# Editing a minibinder against an HD/PDEase domain protein

The target was an HD/PDEase domain-containing protein from Eubacteriales: MKATAGNFRLANTLKAIDYAVEAHEGQTRKKSDIPYIYHPLNMACHALSMGIKEDVVIASILLHDVIEDCGKQISELPVCDEVKDIVMLLTRDSTDDKTRDSVMEEYYDAICTNPKAALVKCIDRCNNLTTMSWGLSRDRIYRMIMETEKYYPELLKTIKLTTEYNDAAWLLKYQIESMLDIYKRLM

The starting binder had 64 residues: MTLREEIKEDARYKIAMLKFFINIDDIDDPELKEKAKKLHEHLDKYYEKYDEGLDLFEDILKER

Folding the sequences together gives this model.
């Protein structure tokens, strides 16, 4: 099957791949030699394997960390405004205290206004939960678990109410909640 | 190693590390052990479908 057949060319995705590879060049995952670029690439494959083939979603996955982690500006991204809007929603303000409940609530509330952003964020969190033992302290693992438990039920609900994302929402919900339940009991 | 193989190997490594962290043999609580077994089985079946995602992504890369 071709991912770019017909009226839905992957124009944003093709540009996003090159940009993300360059932006993340030289970056590795914490406490490893694994190139950081594998994270957004794996997320893109995760989305595709769930039947998510939309140009805007895949491009947003590929670019979701370039502002936060690479010092890029939204205006620099070589993609349409819809992708830029999603990436902006996913980017935390560097001047905010990221540990404050009000900042976290605002952040997740904004993401819930956009089902594509909610989808990208859930895929990101699912993959982060899979790998969180690789370099995070026990305290940071605990905080990630608590944050996920508090805010991701509403993100998953937002995705589930979107017809084309319903199957992915059920899969992500199982993966996320299963990992959370087990981690909470083991820790 | 090709990019496809690198992405696939990274995904396999992620699943392996999760299974090492959630180690079924180290779980004494029978209810929790069953949940961990089901999660392991789910990840194995889901990872088998990962080849479809890799094929689609490889097709995207060829269009660059």
């Amino acid at each position: 099957m071709k991912a770019t057949a017909g009226n839905f060319r992957l124009a944003n995705t093709l540009k996003a791949i090159d940009y993300a590879v360059e932006a993340h060049e030289g970056q590795t995952r914490k406490k490893s030699d694994i190139p950081y670029i594998y994270h957004p690439l794996n997320m893109a494959c995760h989305a595709l394997s769930m039947g998510i083939k939309e140009d805007v979603v895949i491009a947003s996955i590929l670019l979701h960390d370039v502002i936060e982690d690479c010092g890029k500006q939204i205006s620099e991204l070589p993609v349409c405004d819809e992708v830029k809007d999603i990436v902006m929603l996913l980017t935390r303000d560097s001047t905010d205290d990221k540990t404050r409940d009000s900042v976290m609530e605002e952040y997740y509330d904004a993401i819930c206004t956009n089902p594509k952003a909610a989808l990208v964020k859930c895929i990101d969190r699912c993959n982060n939960l899979t790998t969180m033992s690789w370099g995070l302290s026990r305290d940071r693992i605990y905080r990630m678990i608590m944050e996920t438990e508090k805010y991701y039920p509403e993100l998953l609900k937002t995705i589930k109410l979107t017809t084309e994302y319903n199957d992915a929402a059920w899969l992500l919900k199982y993966q996320i909640e299963s990992m959370l339940d087990i981690y909470k009991r083991l820790m | 190693m090709t990019l496809r193989e690198e992405i696939k190997e990274d995904a396999r490594y992620k699943i392996a590390m999760l299974k090492f962290f959630i180690n079924i043999d180290d779980i004494d609580d029978p209810e929790l052990k069953e949940k961990a077994k089901k999660l392991h089985e789910h990840l194995d079946k889901y990872y088998e479908k990962y080849d479809e995602g890799l094929d689609l992504f490889e097709d995207i890369l060829k269009e660059r």

The binder laid two helices across the site. Helix 1 ran from a polar patch (target Arg29, Tyr38 and Asn42) toward target Trp134, and the connecting loop covered target Ile182 and Leu186. Helix 2 returned past target Gln175 to a hydrophobic patch around target Ile17 and Cys45. All structures and outcomes here were computed, not measured. Each design was made from, and compared with, the best so far, called the template.

Design 1. Let's talk about Y46N, in helix 2, where the tyrosine had touched target His46 and Leu171 and hydrogen-bonded to target Ser49. It helped predicted binding and was kept. The asparagine hydrogen-bonded to target Gln175, suggesting that a compact amide suited this partly polar surface.

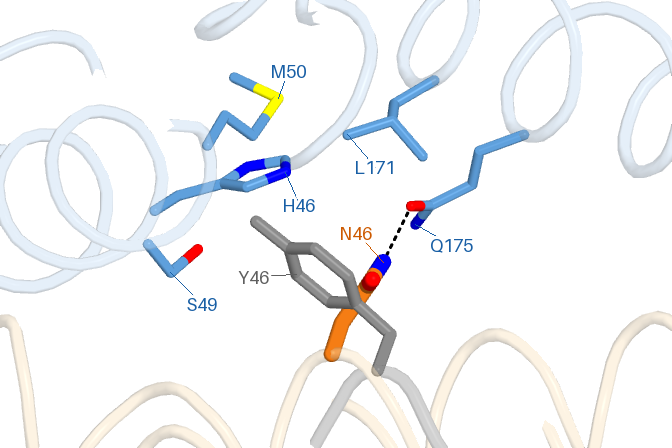
Y46N beside target His46, Ser49, Leu171 and Gln175, with the old side chain gray, the new one orange and target residues blue. The close-ups each come from a single predicted structure, whose polar contacts are dashed; the text goes by what most predictions agree on, which may be fewer bonds.

Design 2. A36W replaced a helix 2 alanine that had grazed target Ile182. It underperformed the template in prediction and was dropped. The tryptophan rested on Ile182, but binder Leu39 lost that contact and binder Glu31 lost its salt bridge to target Arg185. The ring probably crowded its neighbors.

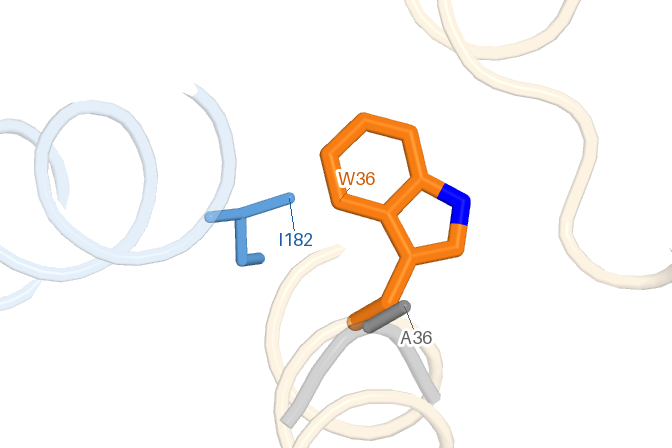
A36W beside target Ile182.

Design 3. F21L changed a helix 1 phenylalanine lying against target Ser133 and Tyr183. Honestly, the modelled mutant looked like a step backward and was discarded. Leucine reached the same residues, so the contacts gave no clear explanation, though a flat ring may have covered them better.

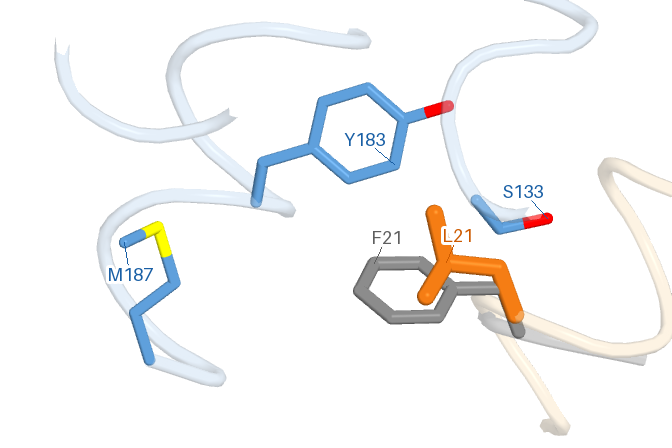
F21L beside target Ser133, Tyr183 and Met187.

Design 4. Consider F21L together with I27F, at a loop isoleucine that had brushed target Leu186. The pair greatly worsened predicted binding and was rejected. The binder could not be placed reliably, leaving no contacts to interpret. Since F21L alone cost less, the bulkier loop residue probably added to the harm.

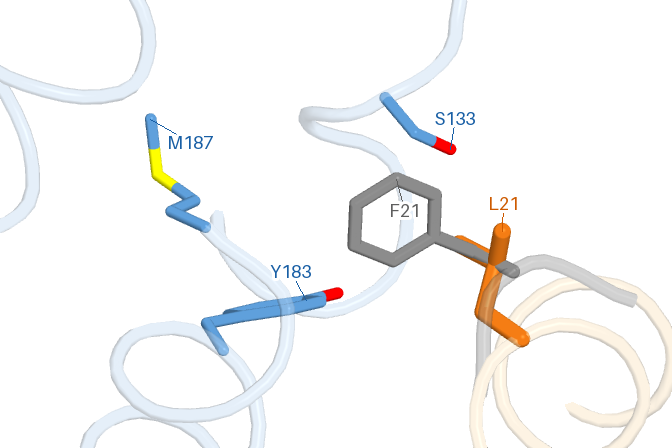
The F21L edit of this pair, with target Ser133, Tyr183 and Met187.

Design 5. I22A trimmed a loop residue nestled against target Ile182, Tyr183 and Leu186. The predicted interaction benefited, and this became the template. Alanine only skimmed the surface, but binder Leu18 gained target Tyr183 and binder Phe21 gained target Leu186. Removing the branched side chain may have let helix 1 settle.

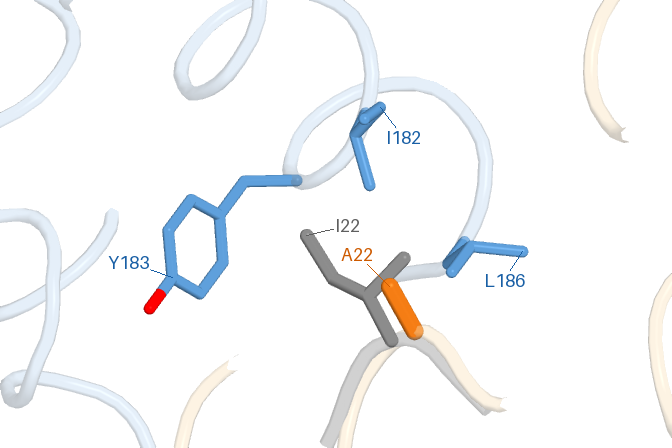
I22A beside target Ile182, Tyr183 and Leu186.

Design 6. Next came E6N and A22P. Binder Glu6, in helix 1, had hydrogen-bonded to target Tyr38, while the loop alanine had lightly touched target Ile182 and Leu186. Predicted binding hardly changed, so the template stayed. Asparagine preserved the hydrogen bond and proline packed against both hydrophobic residues, apparently making the pair an adequate substitute.

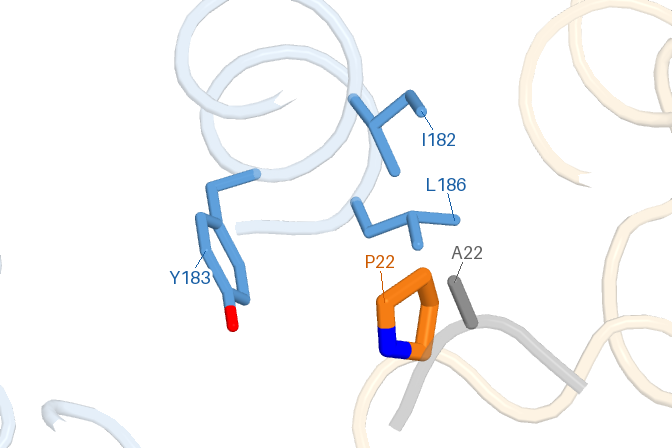
A22P beside target Ile182, Tyr183 and Leu186.

Design 7. I7V and K14D altered helix 1. The isoleucine had touched target Leu41, and the lysine had hydrogen-bonded to target Asn127 close to positively charged target Arg29. The pair outperformed the template in prediction and was adopted. Valine contacted target Tyr38 and Leu41, while aspartate formed a salt bridge with Arg29 and hydrogen bonds to target Asn42 and Asn127. Turning repulsion into attraction was a plausible cause, although neither edit was tested alone.

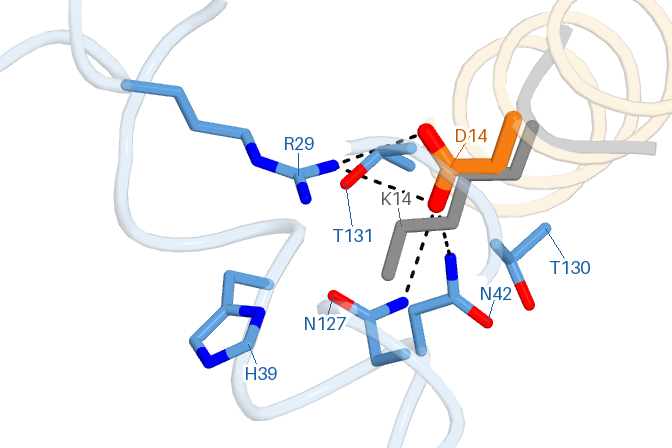
K14D beside target Arg29, Asn42, Asn127 and Thr131.

Design 8. H42Q replaced a helix 2 histidine that had touched target Leu171 and Tyr174 and hydrogen-bonded to target Gln175. The modelled mutant looked like a setback and was dropped. Glutamine retained only packing against Gln175, and binder Asp14 lost its hydrogen bonds to target Asn42 and Asn127. The ring may have helped seat this particular template.

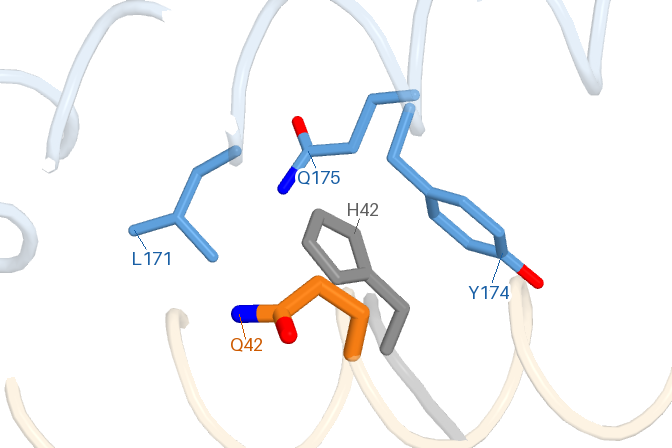
H42Q beside target Leu171, Tyr174 and Gln175.

Design 9. Consider K49P, at a helix 2 lysine that had leaned on target Ser49. It sharply worsened predicted binding and was rejected. Proline made no lasting contact, and binder Asn46 lost its bond to target Gln175. Lacking a backbone amide hydrogen, proline probably distorted the helix.

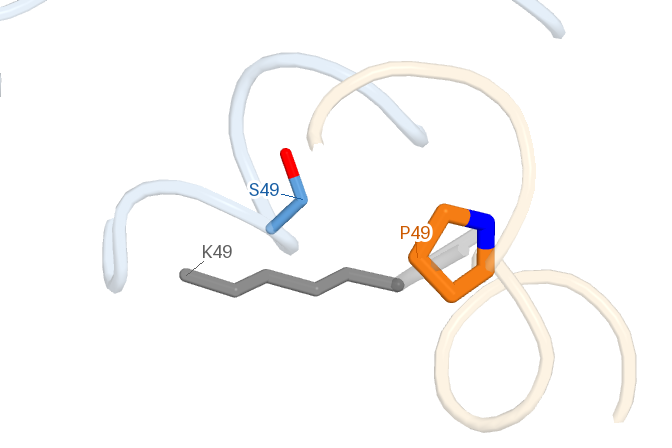
K49P beside target Ser49.

Design 10. A16E, at a helix 1 position with no stable contact, accompanied H42Q, which again removed the ring beside target Tyr174. The predicted interaction suffered, and neither was kept. Glutamate found no partner, and glutamine hydrogen-bonded to target Gln175, while binder Asp14 again lost its hydrogen bonds. The resemblance to H42Q alone suggested that A16E mattered little.

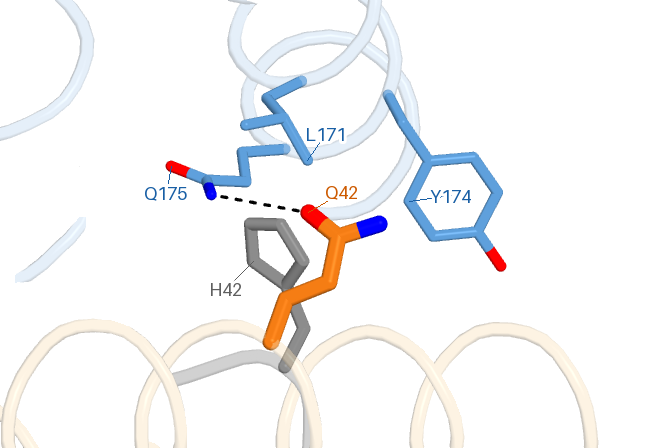
H42Q, made alongside A16E, with target Leu171, Tyr174 and Gln175.

Design 11. Let's turn to H42Q paired with D26K, at a loop aspartate without a steady target partner. This hurt predicted binding badly and was discarded. Lysine stayed clear of the target, and glutamine hydrogen-bonded to target Gln175. The extra loss implicated the charge reversal, though no direct contact explained it.

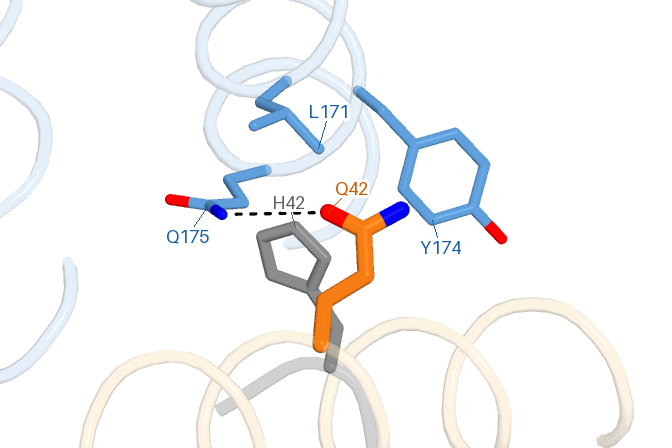
H42Q, made alongside D26K, with target Leu171, Tyr174 and Gln175.

Design 12. Y13D and A16E changed helix 1, where the tyrosine had touched target Ile34 and hydrogen-bonded to target Trp134. The pair fell far short of the template in prediction and was dropped. Neither new residue engaged the target, and binder Asp14 lost its bond to target Asn127. Adding both acids near binder Asp10 and Asp14 may have concentrated too much negative charge.

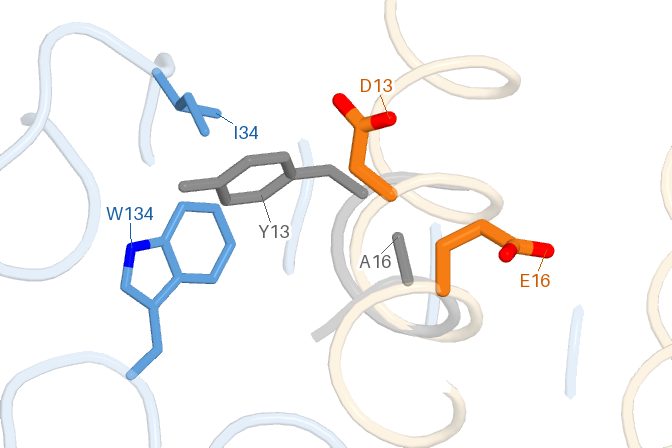
Y13D and A16E with target Ile34 and Trp134.

Design 13. H40F replaced a helix 2 histidine that had no persistent target contact. Frankly, the modelled mutant looked like a large step backward, and the template stood. Phenylalanine just reached target Ile182, while binder Asp14 lost its hydrogen bonds. The edit may have disturbed how the binder's helices packed together.

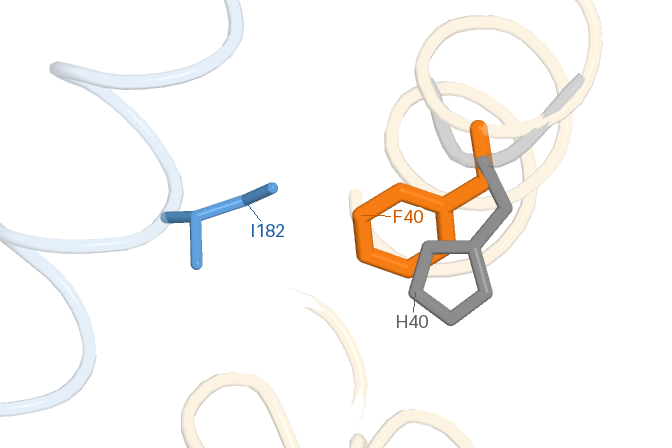
H40F beside target Ile182.

Design 14. Consider F21I with L32W. The phenylalanine had covered target Ser133, Tyr183 and Leu186, and the helix 2 leucine had met target Ile182, Arg185 and Leu186. Predicted binding worsened greatly, so both were dropped. Isoleucine held only Leu186, while tryptophan traded Leu186 for target Asp181. Losing the phenylalanine ring probably contributed, as with F21L, but the effects could not be separated.

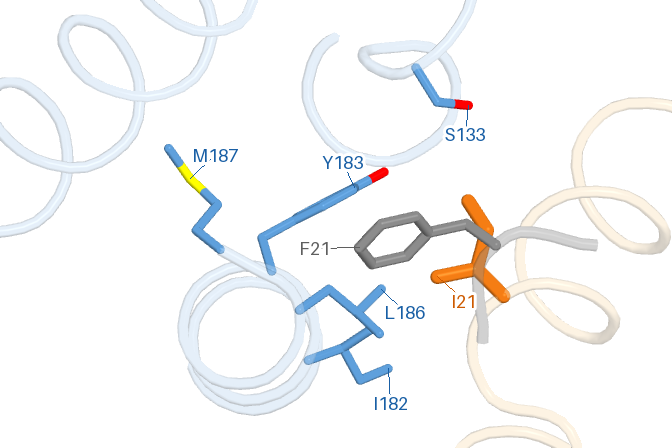
F21I beside target Ser133, Tyr183 and Leu186.

Design 15. D14S removed the acid paired with target Arg29, and F57W enlarged a helix 2 ring seated among target Ile17, Ala44, Cys45, Leu48 and Ile58. The predicted interaction suffered heavily, and neither was kept. Serine scarcely reached Arg29, tryptophan shifted toward target Thr13 and Leu62, and binder Asn46 and Tyr50 lost hydrogen bonds. The missing salt bridge, the added bulk or both could have been responsible.

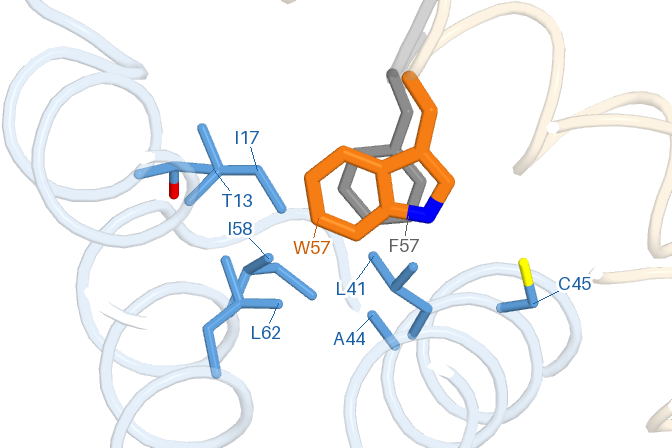
F57W among target Thr13, Ile17, Leu41, Ala44, Cys45, Ile58 and Leu62.

Design 16. Let's talk about Y13D, H42Q, D59E and E63N. The tyrosine had engaged target Ile34 and Trp134, and the histidine target Leu171, Tyr174 and Gln175. The two acids late in helix 2 had no steady partners. The set helped predicted binding and became the template. Binder Gln42 lay against target Tyr174 and binder Glu59 grazed target Ala5, while binder Asp13 and Asn63 made no stable contact. Binder Lys35 gained a backbone hydrogen bond with Tyr174, but binder Asp14 lost its hydrogen bonds. These contacts did not explain why edits from losing designs succeeded in this combination.

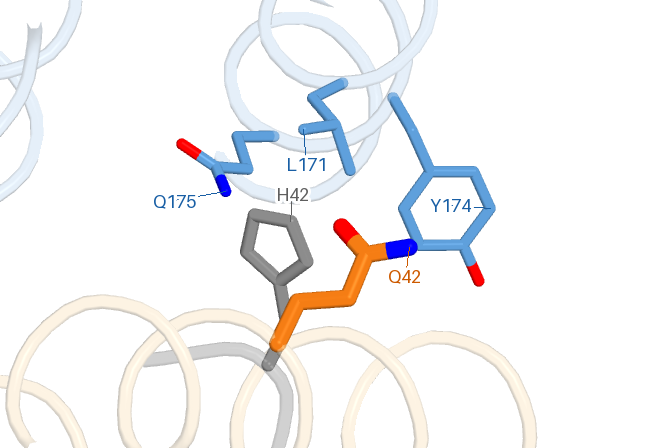
H42Q, made alongside Y13D, D59E and E63N, with target Leu171, Tyr174 and Gln175.

Design 17. D14N, M17F, F57M and E59I changed residues that had, respectively, paired with target Arg29, rested on target Trp134, filled the patch around target Ala44 and brushed target Ala5. The set greatly underperformed the template in prediction and was rejected. Asparagine lost the salt bridge, phenylalanine moved to target Ser133, methionine lost target Ala44 and Cys45, and isoleucine skimmed target Met1. Lost charge pairing and thinner packing were plausible causes, though no edit was isolated.

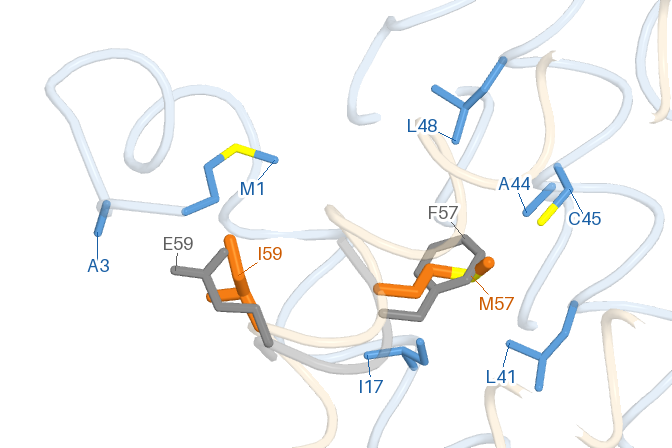
F57M and E59I with target Met1, Ile17, Leu41, Ala44 and Cys45.

The best overall was design 16, predicted to be far better than the start. It carried I7V, Y13D, K14D, I22A, H42Q, Y46N, D59E and E63N: MTLREEVKEDARDDIAMLKFFANIDDIDDPELKEKAKKLHEQLDKNYEKYDEGLDLFEEILKNR

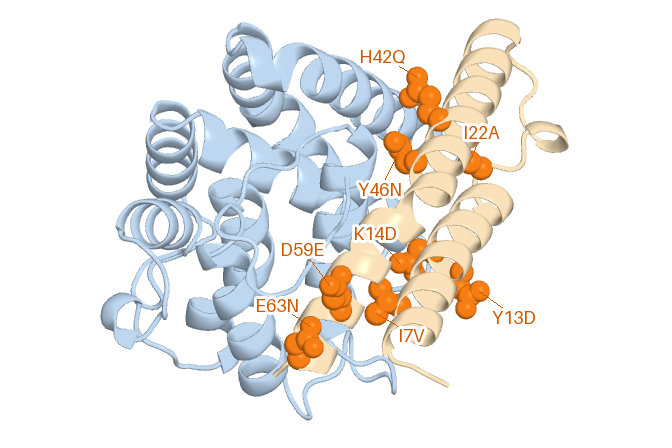
The final complex, with the target pale blue, the binder pale orange and side chains that differ from the start as orange spheres.

Against this target, the predictions favored acids at binder positions 10 and 14 facing target Arg29, and a small amide at binder position 46 near target Ser49 and Gln175. At the target's Ile182, Tyr183 and Leu186 surface, they favored binder Phe21 with a compact neighbor at position 22. Binder Leu18, Leu32, Leu39 and Phe57 supplied further hydrophobic packing, although none was tested alone.

The predictions disfavored bulky aromatics at binder positions 27, 36 and 40, lysine at 26 and proline at 49 within helix 2. Designs that replaced binder Asp14 and Phe57 together also fared much worse. Preferences at binder positions 13 and 42 depended on the accompanying edits, so those positions were best judged in combination.